Biochemist: The target is a CHAP domain-containing protein, with this sequence: MGMLCLGFVSWGSMPGSNFINTNKYTYGKSKNGTAIVDIARKEIGVRESAHNSGKRISEYLNYVGFKQAAPWCAGFVSWCHKEIGLAEPRSAWSPALFPLSRMARDGLPGMVIGIYFPSLGRIGHVGLIERVQGSLIFSIEGNTNVAGSREGDAVMRKIRHKRAIAKYADWL

The starting minibinder is: NEELYQVFYSFMKSYGPKAKEKYISKFVKEQLKKLPKSITLETLANPKFAEKFGKKLAKKFKKFLKKELQ

Modelled complex:
């Protein structure tokens, strides 16, 4: 197919043809990826005041329909998307962040990562990609702690090997 | 060294046998104390090196676990 072209049909929006949006989609995706990462960065340091509880954490949970303490990693990710003007994802349920229509084969900044928990038999934790370096994913995650600790208690940066990522989702 | 800790921990979850997190954490801390300076985030970002290194680390972890669980 010819590249982006201008004119009546091929560059400007054309009735029944939307292929010109490829440049807009790619450009907008990079812009949204930068924007959501910036939102997530500002949340680094948000910390629980008690188990699965805290002032800011309540805001994440309330956005996804919870008014009481609950695991909040998916609520944090959902909240970040809302902060850049996206209505989806919006769920406290980590597996719901990975519908087939949003699944991606690899990660880019601003995409969602899912971690599989054998004990639950499902995706049990999620986060946002800040950057990728070879086989390493640098993420910003809520409801997590320093490596090897119990359930997460803050918004913080993590580094994960790609092999530890079960799913990627692109909502941008 | 927090960054290296996280990567090593991730290697144990990816390549190592199932184990309680306290054992993974203890093992990783011990390995980092003896880590050659040539091992960096940059070398571990290389997929082939990371796979070989992770598998070697997992073999050491199996031996560590046997000793800890005796």
């Amino acid at each position: 197919m010819g590249m982006l072209c201008l004119g009546f049909v091929s560059w400007g929006s054309m009735p029944g043809s939307n292929f010109i949006n490829t440049n807009k989609y790619t450009y907008g995706k990079s812009k949204n990826g930068t924007a959501i990462v910036d939102i997530a960065r500002k949340e680094i340091g948000v910390r629980e005041s008690a188990h699965n509880s805290g002032k800011r954490i309540s805001e994440y949970l309330n956005y996804v329909g919870f008014k009481q303490a609950a695991p909040w990693c998916a609520g944090f990710v959902s909240w970040c998307h809302k902060e850049i003007g996206l209505a989806e994802p919006r769920s406290a349920w980590s597996p719901a962040l990975f519908p087939l229509s949003r699944m991606a084969r690899d990660g880019l900044p601003g995409m969602v990562i899912g971690i599989y928990f054998p004990s639950l038999g499902r995706i049990g934790h999620v986060g946002l990609i800040e950057r990728v370096q070879g086989s390493l994913i640098f993420s910003i995650e809520g409801n997590t702690n320093v490596a090897g600790s119990r359930e997460g208690d803050a918004v913080m940066r993590k580094i994960r090997h790609k092999r530890a990522i079960a799913k990627y989702a692109d909502w941008l | 060294n927090e960054e290296l800790y996280q990567v090593f921990y991730s290697f144990m979850k990816s390549y190592g046998p199932k184990a309680k997190e306290k054992y993974i954490s203890k093992f990783v801390k011990e390995q980092l104390k003896k880590l050659p300076k040539s091992i960096t985030l940059e070398t571990l970002a290389n997929p082939k090196f990371a796979e070989k290194f992770g598998k070697k680390l997992a073999k050491k972890f199996k031996k560590f676990l046997k000793k800890e669980l005796q």

All structures and binding outcomes here are computed predictions, not assay results. What does A45N do to the binder?

Structural biologist: It ranks lower than the start, which remains the incumbent. A methyl group in the binder's third helix becomes a larger, polar side chain, but neither design is placed reliably on the target, so contacts cannot explain why.

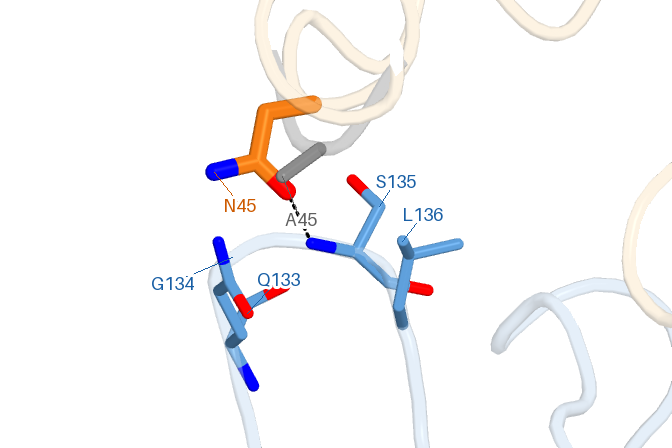
A45N with target Gln133, Gly134, Ser135 and Leu136, showing the old side chain in gray, the new in orange and target residues in blue. Throughout, dashed lines are the polar contacts of just the one model drawn; the discussion ignores those that don't recur across predictions.

Biochemist: What about E3I+L44F?

Structural biologist: The pair is predicted to be deleterious. The binder loses a negative charge in helix 1 and gains an aromatic ring in helix 3. The binding mode remains uncertain, and neither mutation can be blamed individually.

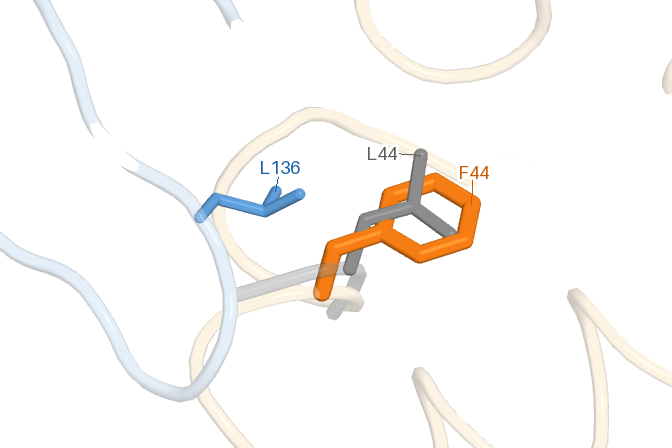
L44F with target Leu136, the old binder overlaid on the new pose.

Biochemist: And Y15L+A45V?

Structural biologist: This variant also ranks lower. Leucine replaces a phenolic side chain in helix 1, and helix 3 receives a branched valine, which generally suits helices less than alanine. There is still no dependable interface to interpret.

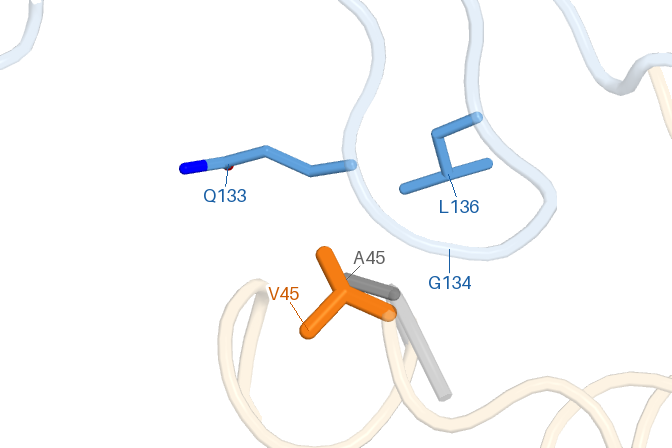
A45V with target Gln133, Gly134 and Leu136, the old binder overlaid on the new pose.

Biochemist: How does S10R fare?

Structural biologist: It is predicted to diminish binding. A small polar residue in helix 1 becomes long and positively charged, but with neither design docking convincingly, the cause stays open.

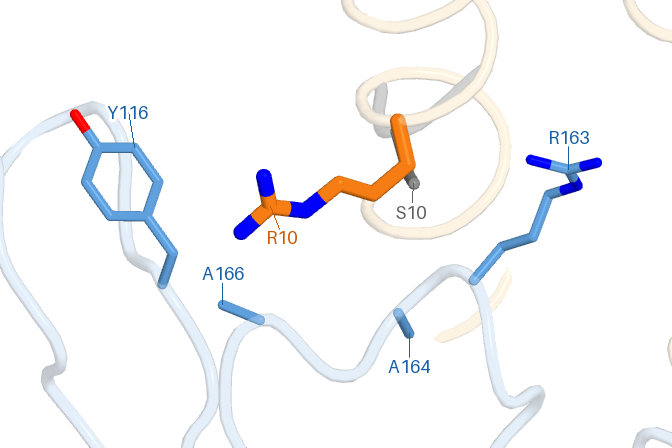
S10R with target Tyr116, Arg163, Ala164 and Ala166, the old binder overlaid on the new pose.

Biochemist: What happens with F11L?

Structural biologist: It ranks far higher and becomes the incumbent. The binder now adopts a credible pose, with its Leu11, in helix 1, resting against target His161. Leucine is still hydrophobic but smaller and more flexible than phenylalanine, so it may let the helix settle against that target strand.

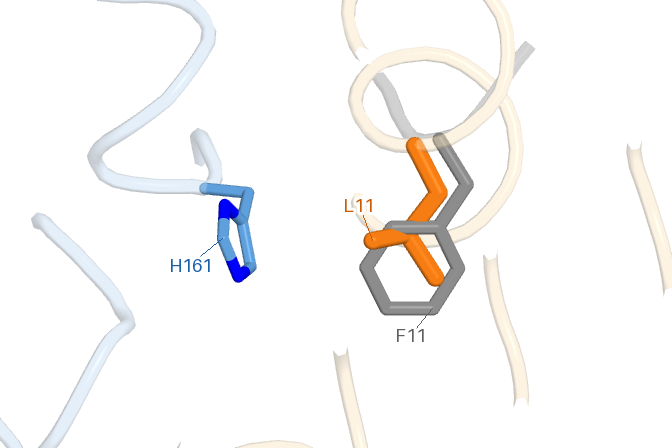
F11L with target His161.

Biochemist: With Leu11 carried forward, what does S14G do?

Structural biologist: It is predicted to be strongly deleterious. The incumbent's Ser14, in helix 1, lies against target Arg163, hydrogen-bonds to it through the binder backbone, and also bonds to the backbone of target Ala164. With glycine, the pose becomes uncertain. In this sequence, losing the hydroxyl or loosening the helix may be costly.

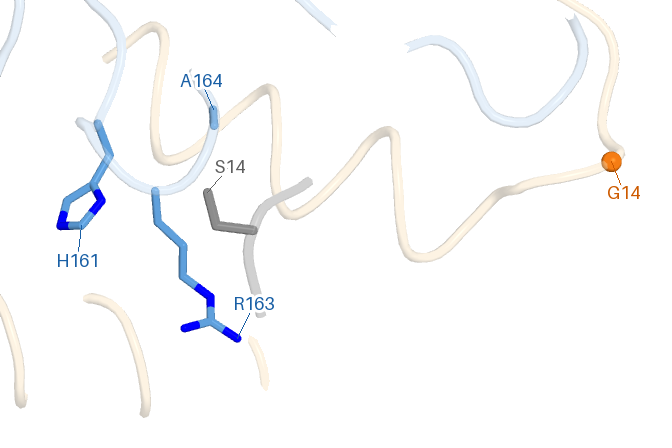
S14G overlaid on the earlier pose, with target His161, Arg163 and Ala164.

Biochemist: And A45Q?

Structural biologist: The modelled interface deteriorates sharply. Binder Ala45 nestles against target Gln133 and Leu136, while its backbone hydrogen-bonds to both the backbone and side chain of target Ser135. Glutamine keeps all but the bond to the serine side chain. That hardly explains so large a drop, though the extra bulk may fit poorly.

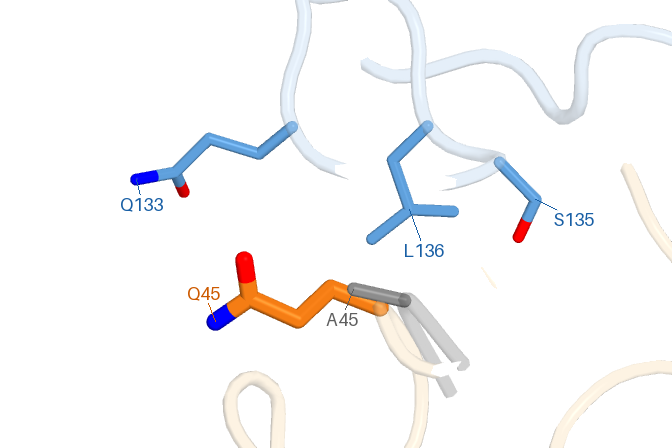
A45Q with target Gln133, Ser135 and Leu136.

Biochemist: What about its neighbour, with L44N?

Structural biologist: That ranks far lower. Binder Leu44 hydrogen-bonds to target Ser135 through its backbone, and the variant has no reliable placement. Asparagine could offer the same backbone bond, so leucine's hydrophobic side chain may matter by supporting helix 3 within the binder.

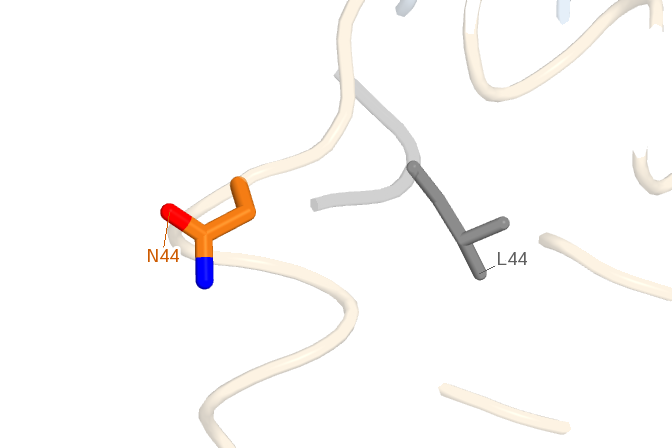
L44N overlaid on the earlier pose.

Biochemist: How does A45H compare with the incumbent?

Structural biologist: Predicted binding is greatly diminished. Alanine's fit against target Gln133, Ser135 and Leu136 gives way to an uncertain pose. An imidazole ring may be too large where the two backbones approach so closely.

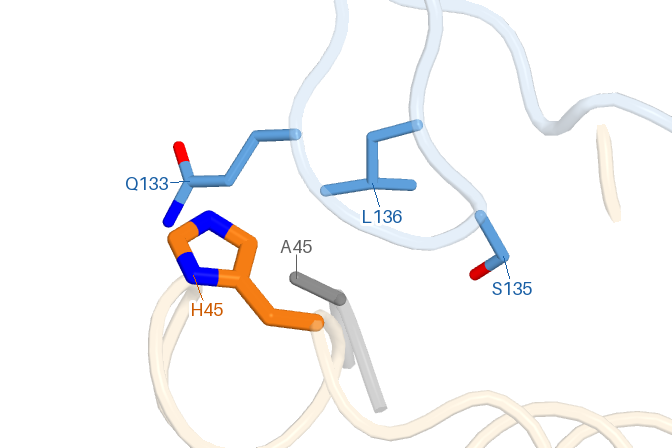
A45H overlaid on the earlier pose, with target Gln133, Ser135 and Leu136.

Biochemist: And S14N+A45L?

Structural biologist: Together they rank far lower. Both enlarge small binder residues, one facing target Arg163 and Ala164, the other target Gln133 and Leu136, and the complex is no longer well defined. Crowding is plausible, but either mutation could be responsible.

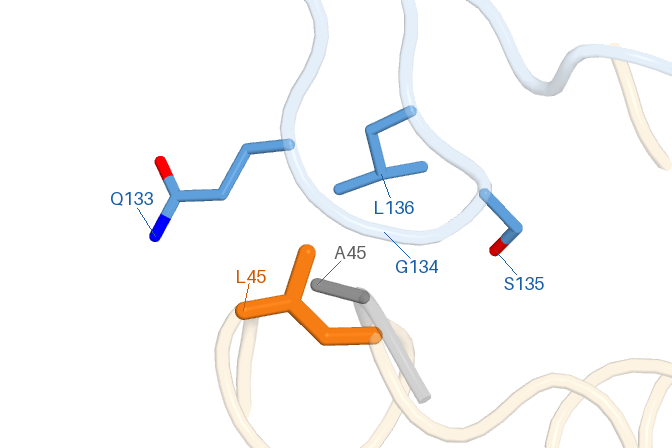
A45L with target Gln133, Gly134, Ser135 and Leu136.

Biochemist: What does N46Q do?

Structural biologist: It is predicted to be neutral, so the incumbent stays. This binder loop residue only grazes target Ser135 with either side chain, which may be why lengthening it by a methylene matters little.

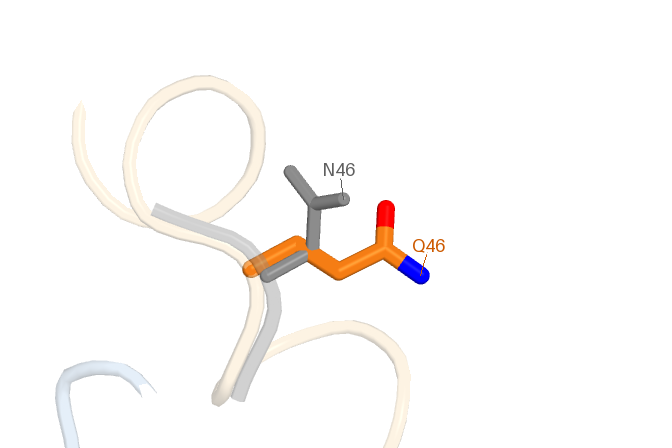
Close-up of N46Q in the binder.

Biochemist: What about S14W?

Structural biologist: The modelled interface deteriorates severely. Serine's contacts with target Arg163 and Ala164 are replaced by no dependable arrangement, suggesting that there is too little room for an indole ring.

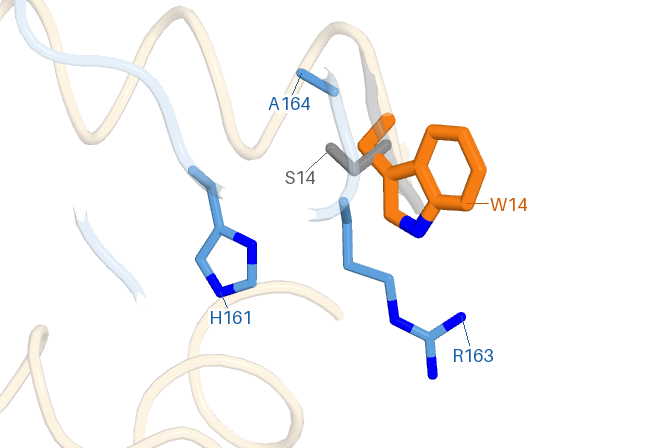
S14W with target His161, Arg163 and Ala164.

Biochemist: How does K13Q+A50S fare?

Structural biologist: It is predicted to boost binding greatly, and both mutations join F11L in the incumbent. In helix 4, binder Ala50 only brushes target Ser135 and His161, whereas Ser50 hydrogen-bonds to both. In helix 1, binder Lys13 has no persistent partner, while Gln13 lightly contacts target Val146 and Arg160. Elsewhere, binder Lys18 gains contact with target Pro118, and binder Pro47 loses its packing against target Ser135.

The new hydroxyl seems well suited to bridging two polar residues, and removing a positive charge near target Arg160 may help, but the contributions cannot be separated.

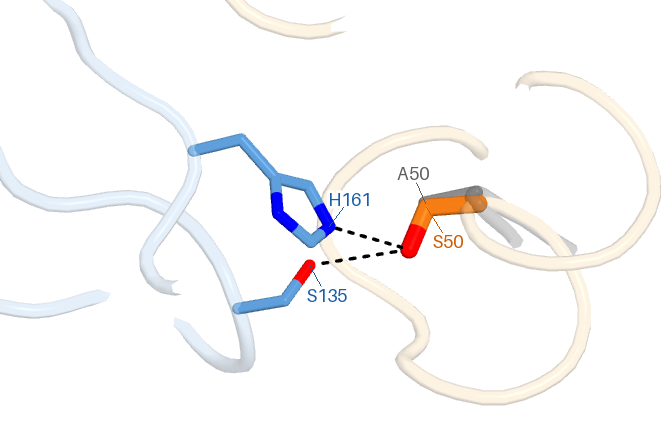
A50S with target Ser135 and His161.

Biochemist: On that background, what does Y9F do?

Structural biologist: The ranking is essentially unchanged, and tyrosine stays. Binder Tyr9, in helix 1, lies against target Ala147 and Gly148 and hydrogen-bonds to the Ala147 backbone. Phenylalanine retains only the packing against Ala147, so the hydroxyl appears dispensable.

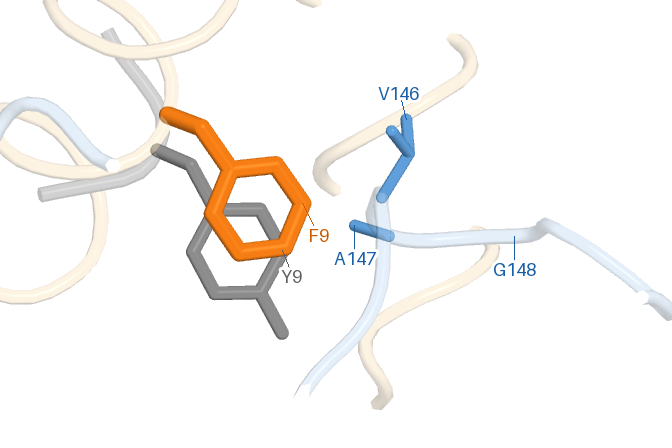
Y9F with target Val146, Ala147 and Gly148.

Biochemist: And A45D?

Structural biologist: It is predicted to be highly deleterious. Binder Asp45 keeps alanine's contacts and even adds a hydrogen bond to target Gln133, so the contacts do not explain the result. Added bulk would fit the other substitutions here, and stripping water from a carboxylate beside target Leu136 could cost more still.

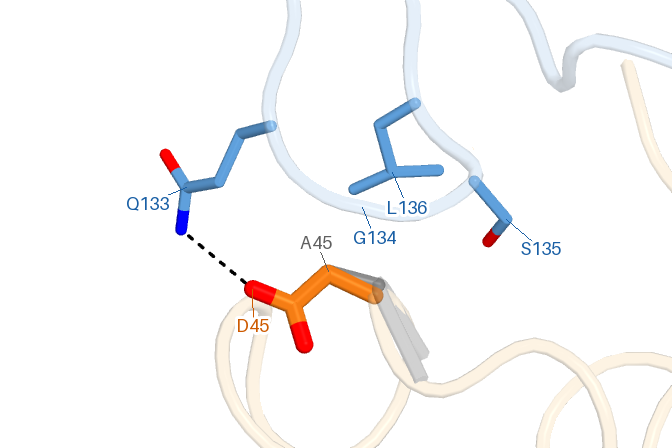
A45D with target Gln133, Gly134, Ser135 and Leu136.

Biochemist: What about S10Y+L44N?

Structural biologist: This variant ranks far lower. Binder Ser10 sits against target Arg160 and His161 and hydrogen-bonds to the latter's backbone, while the backbone of binder Leu44 bonds to target Ser135. With both mutated, the binder cannot be placed confidently. Tyrosine may crowd the strand, but L44N is deleterious alone on the earlier background, so the effect of S10Y is unknown.

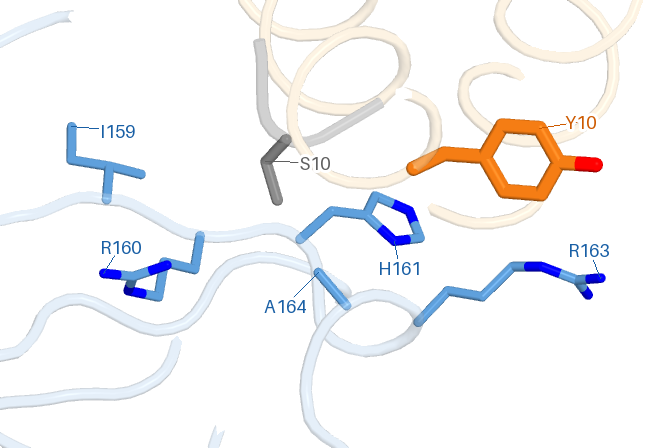
S10Y overlaid on the earlier pose, with target Ile159, Arg160, His161, Arg163 and Ala164.

Biochemist: What does S14G do in the present incumbent?

Structural biologist: It is predicted to be strongly beneficial and is carried forward. Binder Ser14 rests against target Arg163 and bonds to the backbone of target Ala164, whereas glycine only skims them. The gains lie elsewhere: binder Tyr5 meets target Ala147, binder Glu21 hydrogen-bonds to the backbone of target Arg150, and binder Ser50 adds packing against target His161.

Removing the side chain may let the binder settle differently. Since the same mutation ranks far lower without K13Q+A50S, perhaps that pair provides enough anchoring to make serine's contacts expendable.

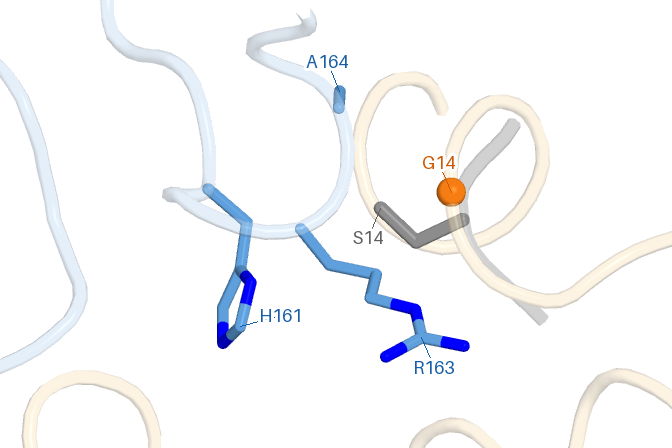
S14G with target His161, Arg163 and Ala164.

Biochemist: Which design ranks highest overall?

Structural biologist: The one carrying F11L+K13Q+S14G+A50S, which ranks far above the start and has a confidently predicted interface: NEELYQVFYSLMQGYGPKAKEKYISKFVKEQLKKLPKSITLETLANPKFSEKFGKKLAKKFKKFLKKELQ

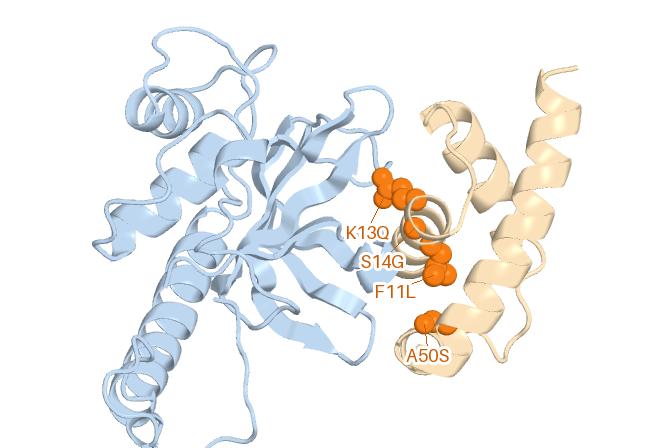
The whole final complex, with the target pale blue, the binder pale orange and side chains that differ from the start as orange spheres.

Biochemist: So what does this target want from a binder?

Structural biologist: The predictions favor helix 1 lying along the target strand from Lys158 to His161. Aliphatic binder residues supply hydrophobic contact: Val7 and Leu41 against target Ile159, and Leu11, preferred to phenylalanine, against target His161. The binder's polar Gln6 and Ser10 hydrogen-bond to that strand's backbone. Around them, binder Tyr5, Tyr9 and Glu21 engage the target loop from Val146 to Arg150, and binder Tyr15 meets target Arg163. Several of these positions are never varied alone, so their preferences are tentative.

Small side chains are favored at the close approaches. The binder's position 45 suits alanine, its backbone bonded to target Ser135. Serine at 50, bonded to target His161, is favored together with glutamine at 13, and glycine at 14 only in their company.

The predictions argue against enlarging binder positions 10, 14 or 45, and against replacing the binder's hydrophobic Leu44 with asparagine. They also give no automatic reward for an extra hydrogen bond, as A45D shows, so a compact fit appears to be the better guide.